Client: The target is a transcriptional regulator from Burkholderiales: MAKPHDLHLFDWNKMIDSFHKESDRGAAVLVGGFVENYLGVYLQSLVVDLKVAEDLFQAVGPLSSFNQRIAVARAFGFISKGDYDDLNLIRRIRNHFAHHPLEASFSASPVAQLATRLSEQKTASESHLNSLEERNKLAYLYSCAQLCGRLHLRMEKREKAAEETRR

The starting minibinder is: EEFKSTSEAYKAIIKYGRELVKKGDKNMTLKTFKEKLKEKFKGKKVRVIINRYFFLILLLLPSS

Structure prediction before any mutation:
């Protein structure tokens, strides 16, 4: 899969526009899926053998699922404890929406309780939104975006350091 | 580019980013977009904001 920073700005804007048109369920599943994909990109950036890396992430591979990616990333120290906690909250929220299409809501248990623990909950609460549902949805979206941003920045720093070492 | 708050920096970055989108360069990548933001906003603090919050900036670009 292409790295997110290789995406065209036009295509990114179309994807974000689709999130605004979606129900809470649609947004949660699509954005959670983006995080799962980006964690995969991050893990691939850490391997030295690209052909083996492809096999790891293919269907039934040891890094084919969100849960597997999170576990390996934390076990080897590729993500912080805080990232690990956020990723598991994101995974659980996404899975709840996926499996409960009629009753899942950012204002209802268990999603509301999980959302209170997201790293960007405080930022979302400061946005002056009027409802618990809107605040928790925003906390989820902000936490997903900031997590991907942290992974992206780590990849950029490693790429820059590797270029300087080759000099 | 000295900004009095993070909120002012966000507003300026979002405004400029939306101008870039309006120019319609269909071949601009997210990498090139980030580089253009850094060319426009050269202060150390604002560049930290761009680096740290890039994906949040992207999330806010198309919203009205």
């Amino acid at each position: 899969m292409a790295k997110p920073h290789d995406l065209h700005l036009f295509d990114w804007n179309k994807m974000i526009d689709s999130f605004h048109k979606e129900s809470d369920r649609g947004a949660a599943v699509l954005v959670g899926g983006f995080v799962e994909n980006y964690l995969g990109v991050y893990l691939q950036s850490l391997v030295v053998d690209l052909k083996v890396a492809e096999d790891l992430f293919q269907a039934v591979g040891p890094l084919s699922s969100f849960n597997q990616r999170i576990a390996v990333a934390r076990a080897f120290g590729f993500i912080s404890k805080g990232d690990y906690d956020d990723l598991n909250l994101i995974r659980r929220i996404r899975n709840h929406f996926a499996h409960h299409p009629l009753e899942a809501s950012f204002s209802a248990s268990p999603v509301a309780q999980l959302a209170t623990r997201l790293s960007e909950q405080k930022t979302a609460s400061e946005s002056h939104l009027n409802s618990l549902e809107e605040r928790n949805k925003l906390a989820y979206l902000y936490s997903c975006a900031q997590l991907c941003g942290r992974l992206h920045l780590r990849m950029e720093k490693r790429e820059k350091a590797a270029e300087e070492t080759r000099r | 580019e000295e900004f009095k708050s993070t909120s002012e920096a966000y507003k300026a970055i979002i405004k400029y980013g939306r101008e870039l989108v309006k120019k319609g360069d269909k071949n601009m990548t997210l990498k090139t977009f980030k580089e253009k933001l850094k060319e426009k906003f050269k202060g150390k603090k604002v560049r930290v904001i761009i680096n740290r919050y890039f994906f949040l900036i992207l999330l806010l670009l198309p919203s009205s």

Consultant: All structures and outcomes here are computed predictions, with no experiment behind them.

Client: What do the binder changes V21L and P62L do?

Consultant: V21 is in helix 1 and P62 in helix 3. Their contacts are unknown because the starting design, our reference, has no reliable placement on the target. The pair is predicted to be deleterious. The mutant is also unplaced, so no contacts explain why.

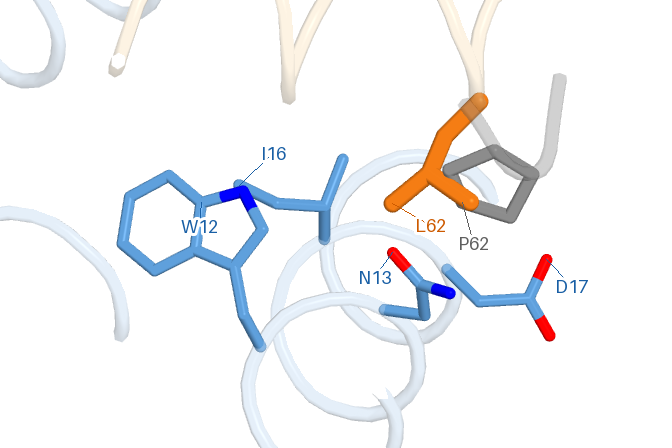
P62L near target W12, N13 and I16, with the old side chain gray, the new orange and target residues blue. Only one of the repeated predictions is pictured each time, with dashes for its possible hydrogen bonds; some don't hold up in repeat predictions, and the text doesn't count them.

Client: What about N51V, L59T and P62L?

Consultant: All three sit in helix 3, with no known partners. This mutant is expected to reduce affinity relative to the start, and its position remains uncertain.

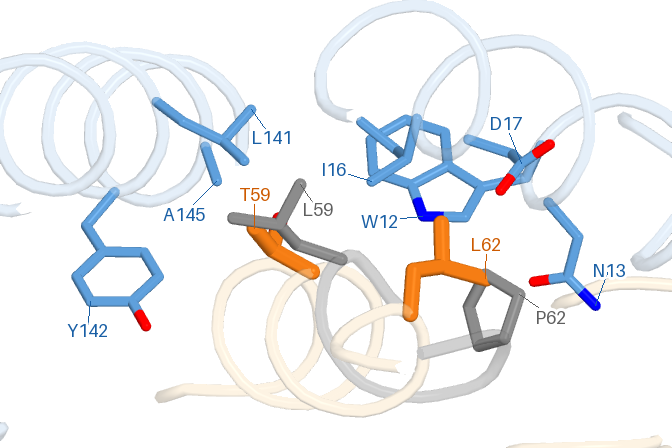
L59T and P62L near target W12, I16 and Y142.

Client: And L56F, L58Y and L61V?

Consultant: Three helix 3 leucines give way to two aromatics and a smaller valine. The set is predicted to be deleterious, with no dependable interface to suggest a cause.

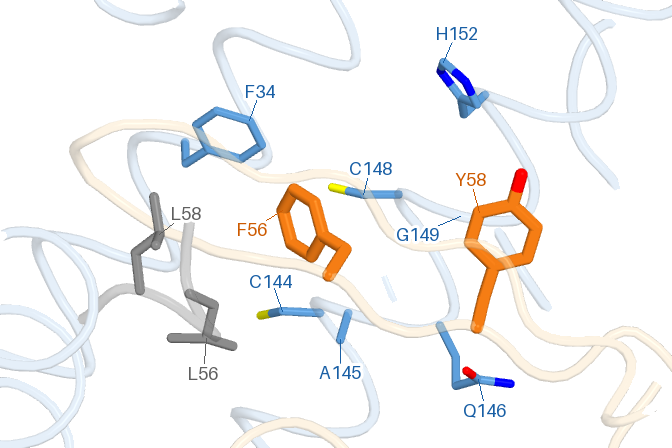
L56F and L58Y near target A145 and H152, with the old binder overlaid on the new pose.

Client: How do F55L and L58Q fare?

Consultant: Helix 3 loses an aromatic ring and gains a polar amide. Affinity is expected to fall. Less hydrophobic surface could matter, but neither design docks clearly enough to tell.

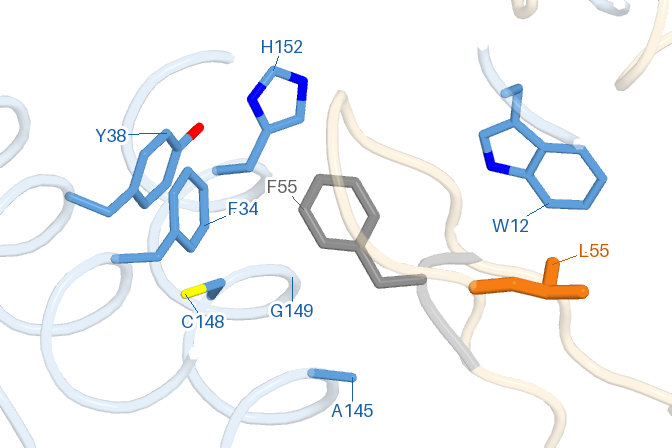
F55L near target W12, A145 and H152.

Client: Suppose the changes are L30R and N51D?

Consultant: These put a positive charge in helix 2 and a negative one in helix 3. They are predicted to be deleterious, and the binding mode stays unresolved.

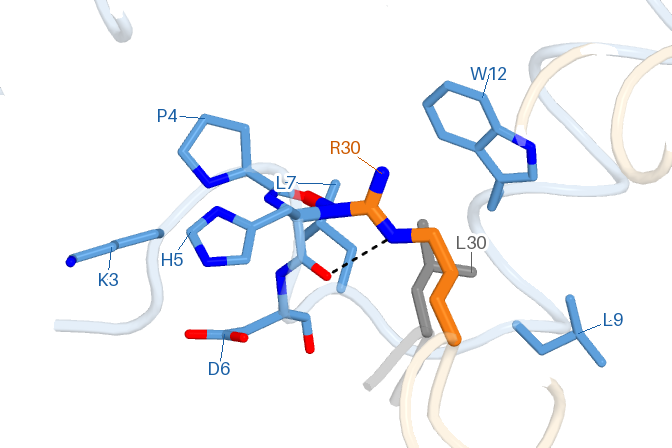
L30R near target L7, L9 and W12.

Client: What if L30R comes with F33M and L56I?

Consultant: This alters two hydrophobic residues in helix 2 and one in helix 3. It is expected to reduce affinity, again without contacts to interpret.

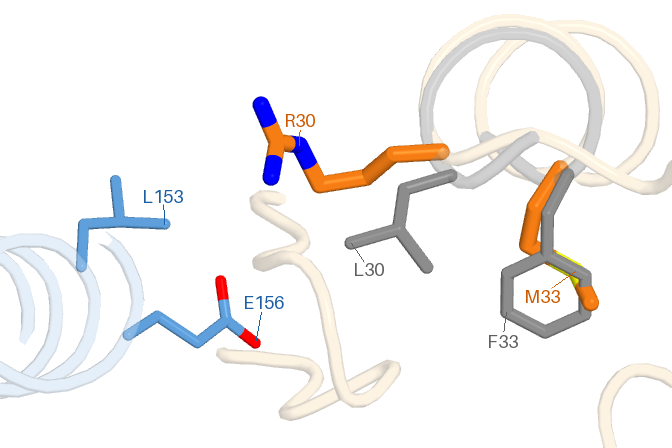
L30R and F33M near target L153 and E156, with the old binder overlaid on the new pose.

Client: What about K31V, L58R and L60I?

Consultant: Helix 2 loses a positive charge, while helix 3 gains one and a beta-branched side chain. The combination is predicted to be deleterious, for no evident structural reason. The start remains the reference.

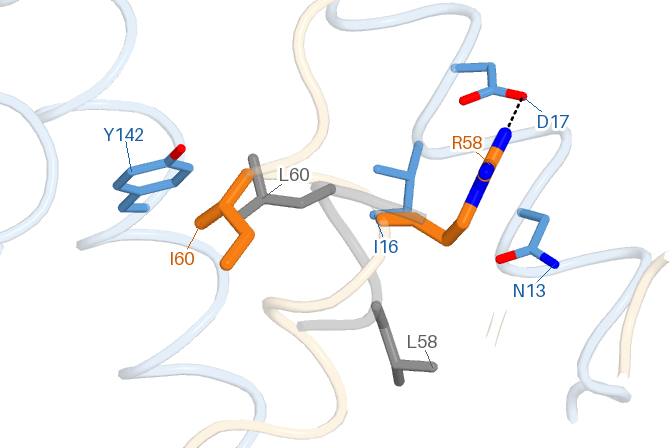
L58R and L60I near target I16 and Y142, with the old binder overlaid on the new pose.

Client: And L59T, L60I and P62L?

Consultant: These helix 3 residues have no assignable contacts in the reference. The mutant is predicted to be beneficial and becomes the new reference. It has a defined pose: T59 hydrogen-bonds to target W12 and lies against I16, L141, Y142 and A145. I60 meets target Y142, and L62 meets target I16.

Threonine offers both a hydroxyl and a methyl group, which may suit a hydrophobic patch containing tryptophan's NH. Yet each change also appears in an unfavorable mutant, so the credit belongs to the combination.

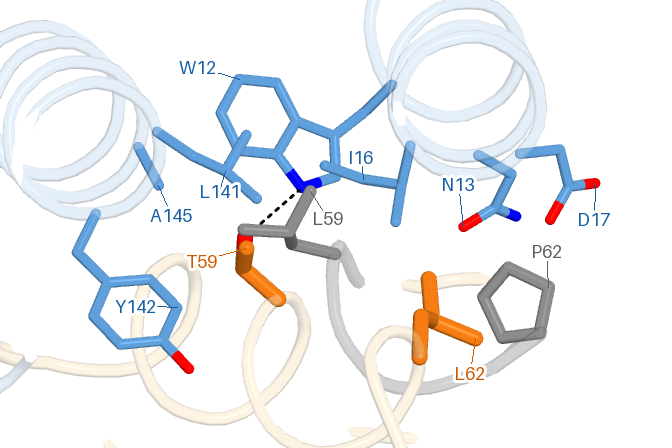
L59T and P62L near target W12, I16 and Y142.

Client: How do V21L, L30I and K34R fare?

Consultant: V21 has no consistent contact, L30 rests on target L9 and W12, and K34 forms a salt bridge with target E156. The mutant is expected to enhance affinity greatly, and all three changes carry forward.

L21 grazes target L9, and R34 keeps the salt bridge. I30 touches target L7 and W12, and its backbone hydrogen-bonds to that of L7. In the binder's loop, K26 gains a main-chain hydrogen bond with target F10, and M28 settles against target L9. The gain plausibly comes from a closer fit along this stretch, though no single change is isolated.

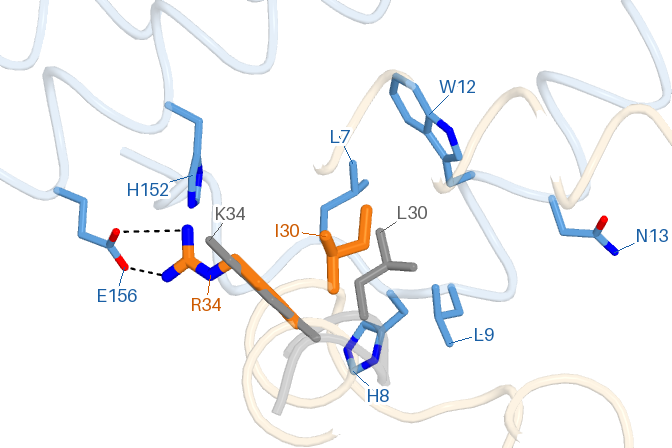
L30I and K34R near target L7, W12 and E156.

Client: What do L21M, L62M and S63D do?

Consultant: L21 brushes target L9, L62 covers target W12, N13 and I16, and S63 hydrogen-bonds to target H20. This set is predicted to be strongly deleterious, and the defined pose is lost. Flexible methionines may fit less snugly than leucines, and aspartate may not reproduce serine's bond.

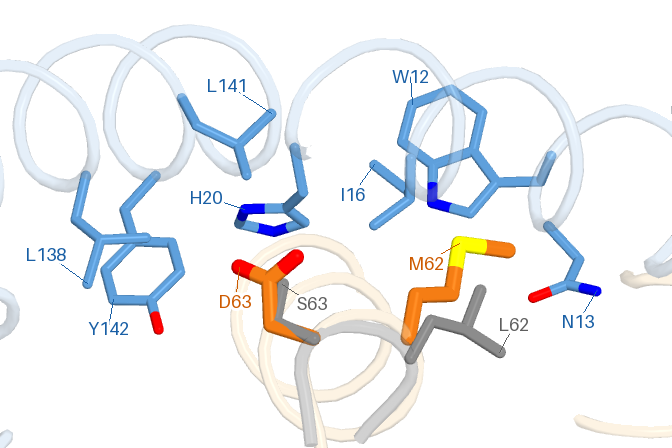
S63D and L62M overlaid on the reference pose, near target I16 and H20.

Client: Suppose the changes are K31V, R34H and F55L?

Consultant: K31 lightly touches target E156, which pairs with binder R34. F55 nestles among target W12, A145, C148, G149 and H152. Affinity is expected to drop sharply, and the mutant cannot be placed reliably. Histidine, shorter and mostly uncharged, probably gives up the salt bridge, while leucine may underfill the ring's space.

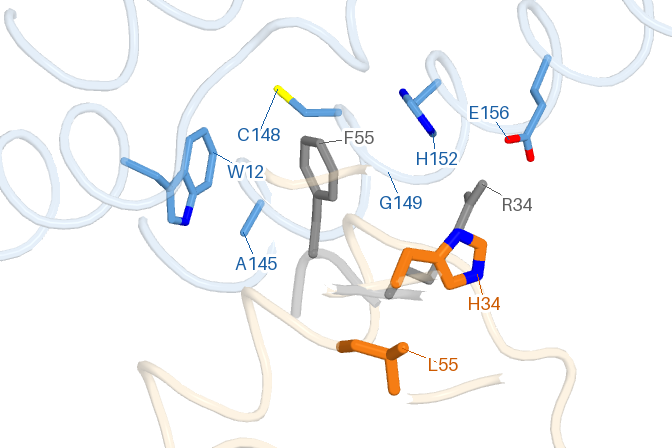
F55L and R34H overlaid on the reference pose, near target W12, H152 and E156.

Client: And F55I with I60T?

Consultant: F55 occupies that same hollow, and I60 leans on target Y142. The pair is predicted to be highly deleterious, leaving no clear interface. Both changes shrink hydrophobic side chains, which likely loosens helix 3's packing.

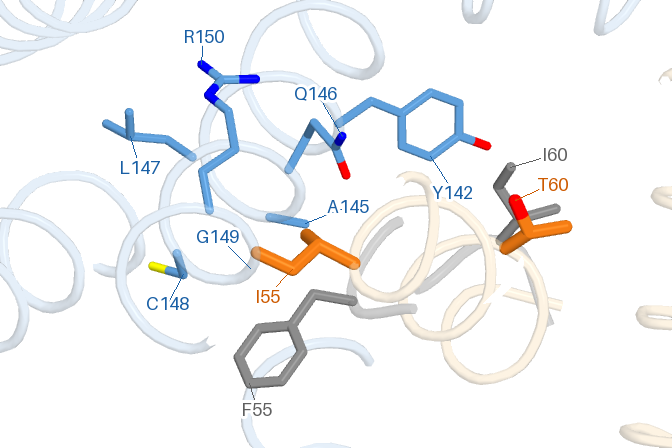
F55I and I60T overlaid on the reference pose, near target Y142, A145 and G149.

Client: What about F33V, F55E and L58F?

Consultant: Besides the F55 site, this involves target L9, touched by binder F33 and L58, and target W12, also touched by L58. The mutant is expected to reduce affinity greatly, and its docking is uncertain. Burying glutamate in a largely nonpolar hollow is probably costly, though the two size changes may contribute.

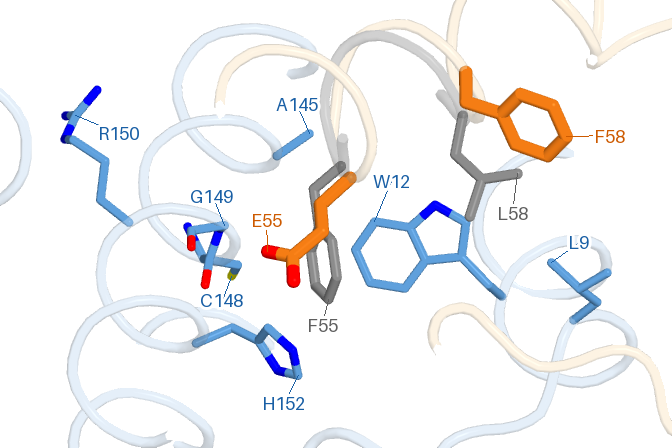
F55E and L58F overlaid on the reference pose, near target L9, W12 and H152.

Client: How do I30L, L58G and T59A fare?

Consultant: All three residues touch target W12, with T59 supplying a hydrogen bond. The changes are predicted to be strongly deleterious, and no trustworthy pose remains. Alanine lacks the hydroxyl, and glycine removes a side chain and tends to destabilize helices, so the cluster around that tryptophan may come apart.

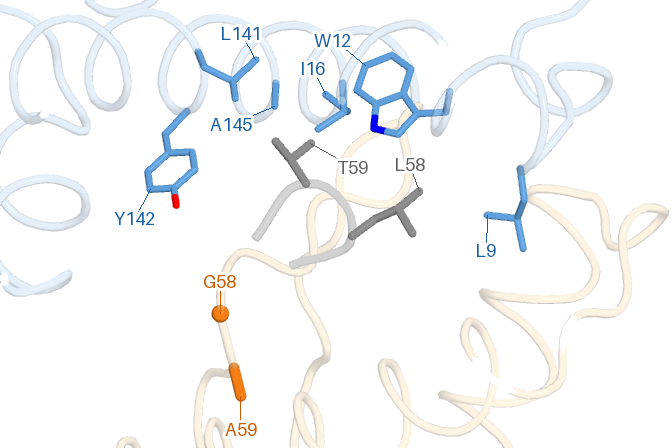
T59A and L58G overlaid on the reference pose, near target L9, W12 and I16.

Client: What do K26M and M28F do?

Consultant: In the reference, these loop residues pair backbone to backbone with target F10 and L9 respectively, and M28 also rests against L9. A large reduction in affinity is expected, with no settled placement. Backbone bonds need no particular side chain, so the effect may be indirect, perhaps through the bulky ring shifting the loop.

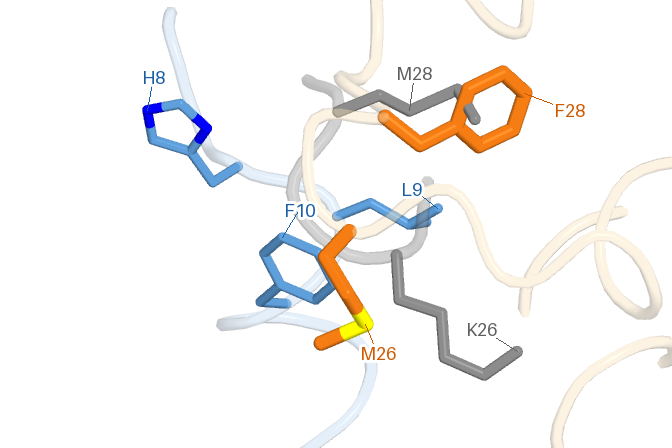
K26M and M28F near target H8, L9 and F10.

Client: And M28I, R52Q and F55S?

Consultant: M28 contacts target L9, R52 has a backbone hydrogen bond with target Q146, and F55 fills its hollow. This mutant is predicted to be highly deleterious, and its contacts are unresolved. Serine would leave the hollow mostly empty, although the other changes could share the blame.

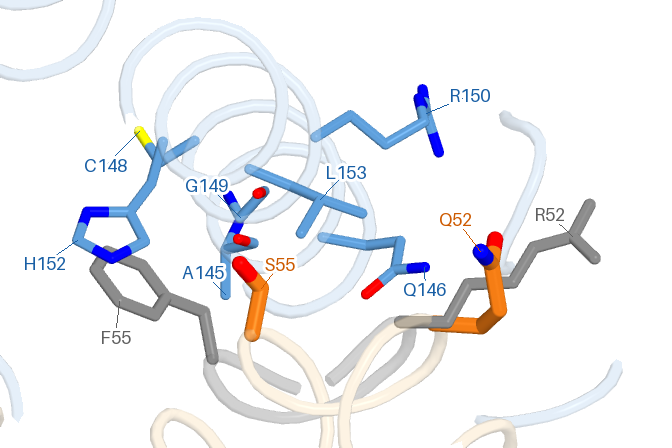
F55S and R52Q overlaid on the reference pose, near target Q146, G149 and H152.

Client: What about R52E and Y53N?

Consultant: Both helix 3 residues meet target Q146, R52 through that backbone bond and Y53 through packing. The pair is expected to enhance affinity and joins the reference. N53 now hydrogen-bonds to target Q146, while E52 only skims target Q146 and L153. Pairing two amides may suit this spot better than a tyrosine ring does, but the charge reversal's share cannot be separated.

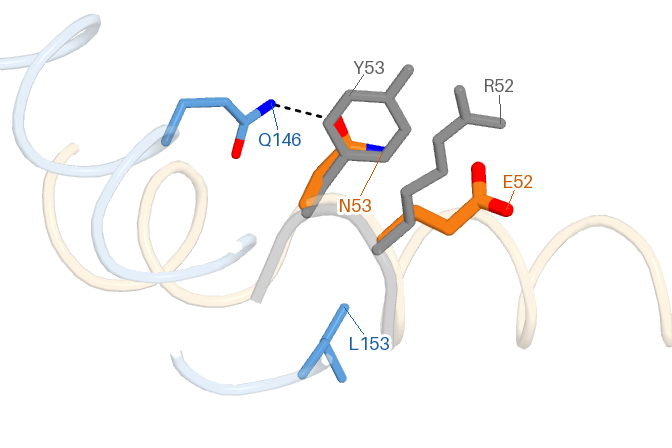
R52E and Y53N near target Q146 and L153.

Client: Which design is best overall?

Consultant: The one carrying V21L, L30I, K34R, R52E, Y53N, L59T, L60I and P62L has a confidently modelled interface and is predicted to bind far better than the start: EEFKSTSEAYKAIIKYGRELLKKGDKNMTIKTFREKLKEKFKGKKVRVIINENFFLILTILLSS

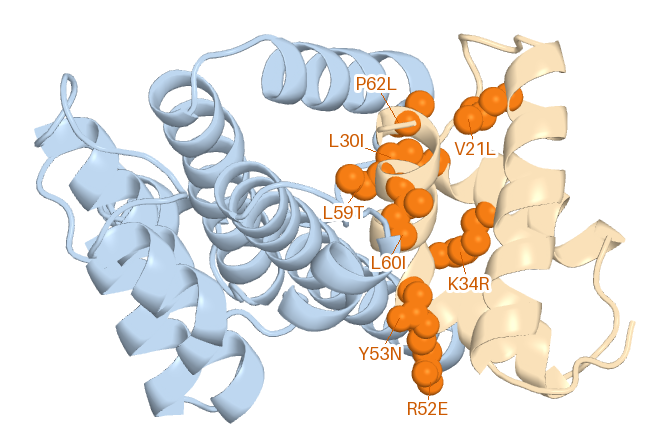
The final complex, with the target pale blue, the binder pale orange and side chains that differ from the start as orange spheres.

Client: What does this target want from a binder?

Consultant: The predictions favor a mostly hydrophobic helix 3 face against target W12 and the helix spanning target L141 to H152. That means phenylalanine at binder position 55, over the small target residues A145 and G149, with aliphatic side chains at 56, 58, 60 and 62. Small polar residues add hydrogen bonds: N53 to target Q146, T59 to target W12 and S63 to target H20.

Alongside, they favor backbone pairing of binder M28 and I30 with target L9 and L7, hydrophobic packing from binder positions 21 and 30, and positive charges at 31 and 34 facing target E156.

They disfavor mutants that shrink or charge binder F55, replace L58, remove the hydroxyls at 59 or 63, lose the charge at 34, or alter the loop at 26 and 28. Because every mutant combines changes, these warnings apply to the combinations and are only inferred for single positions.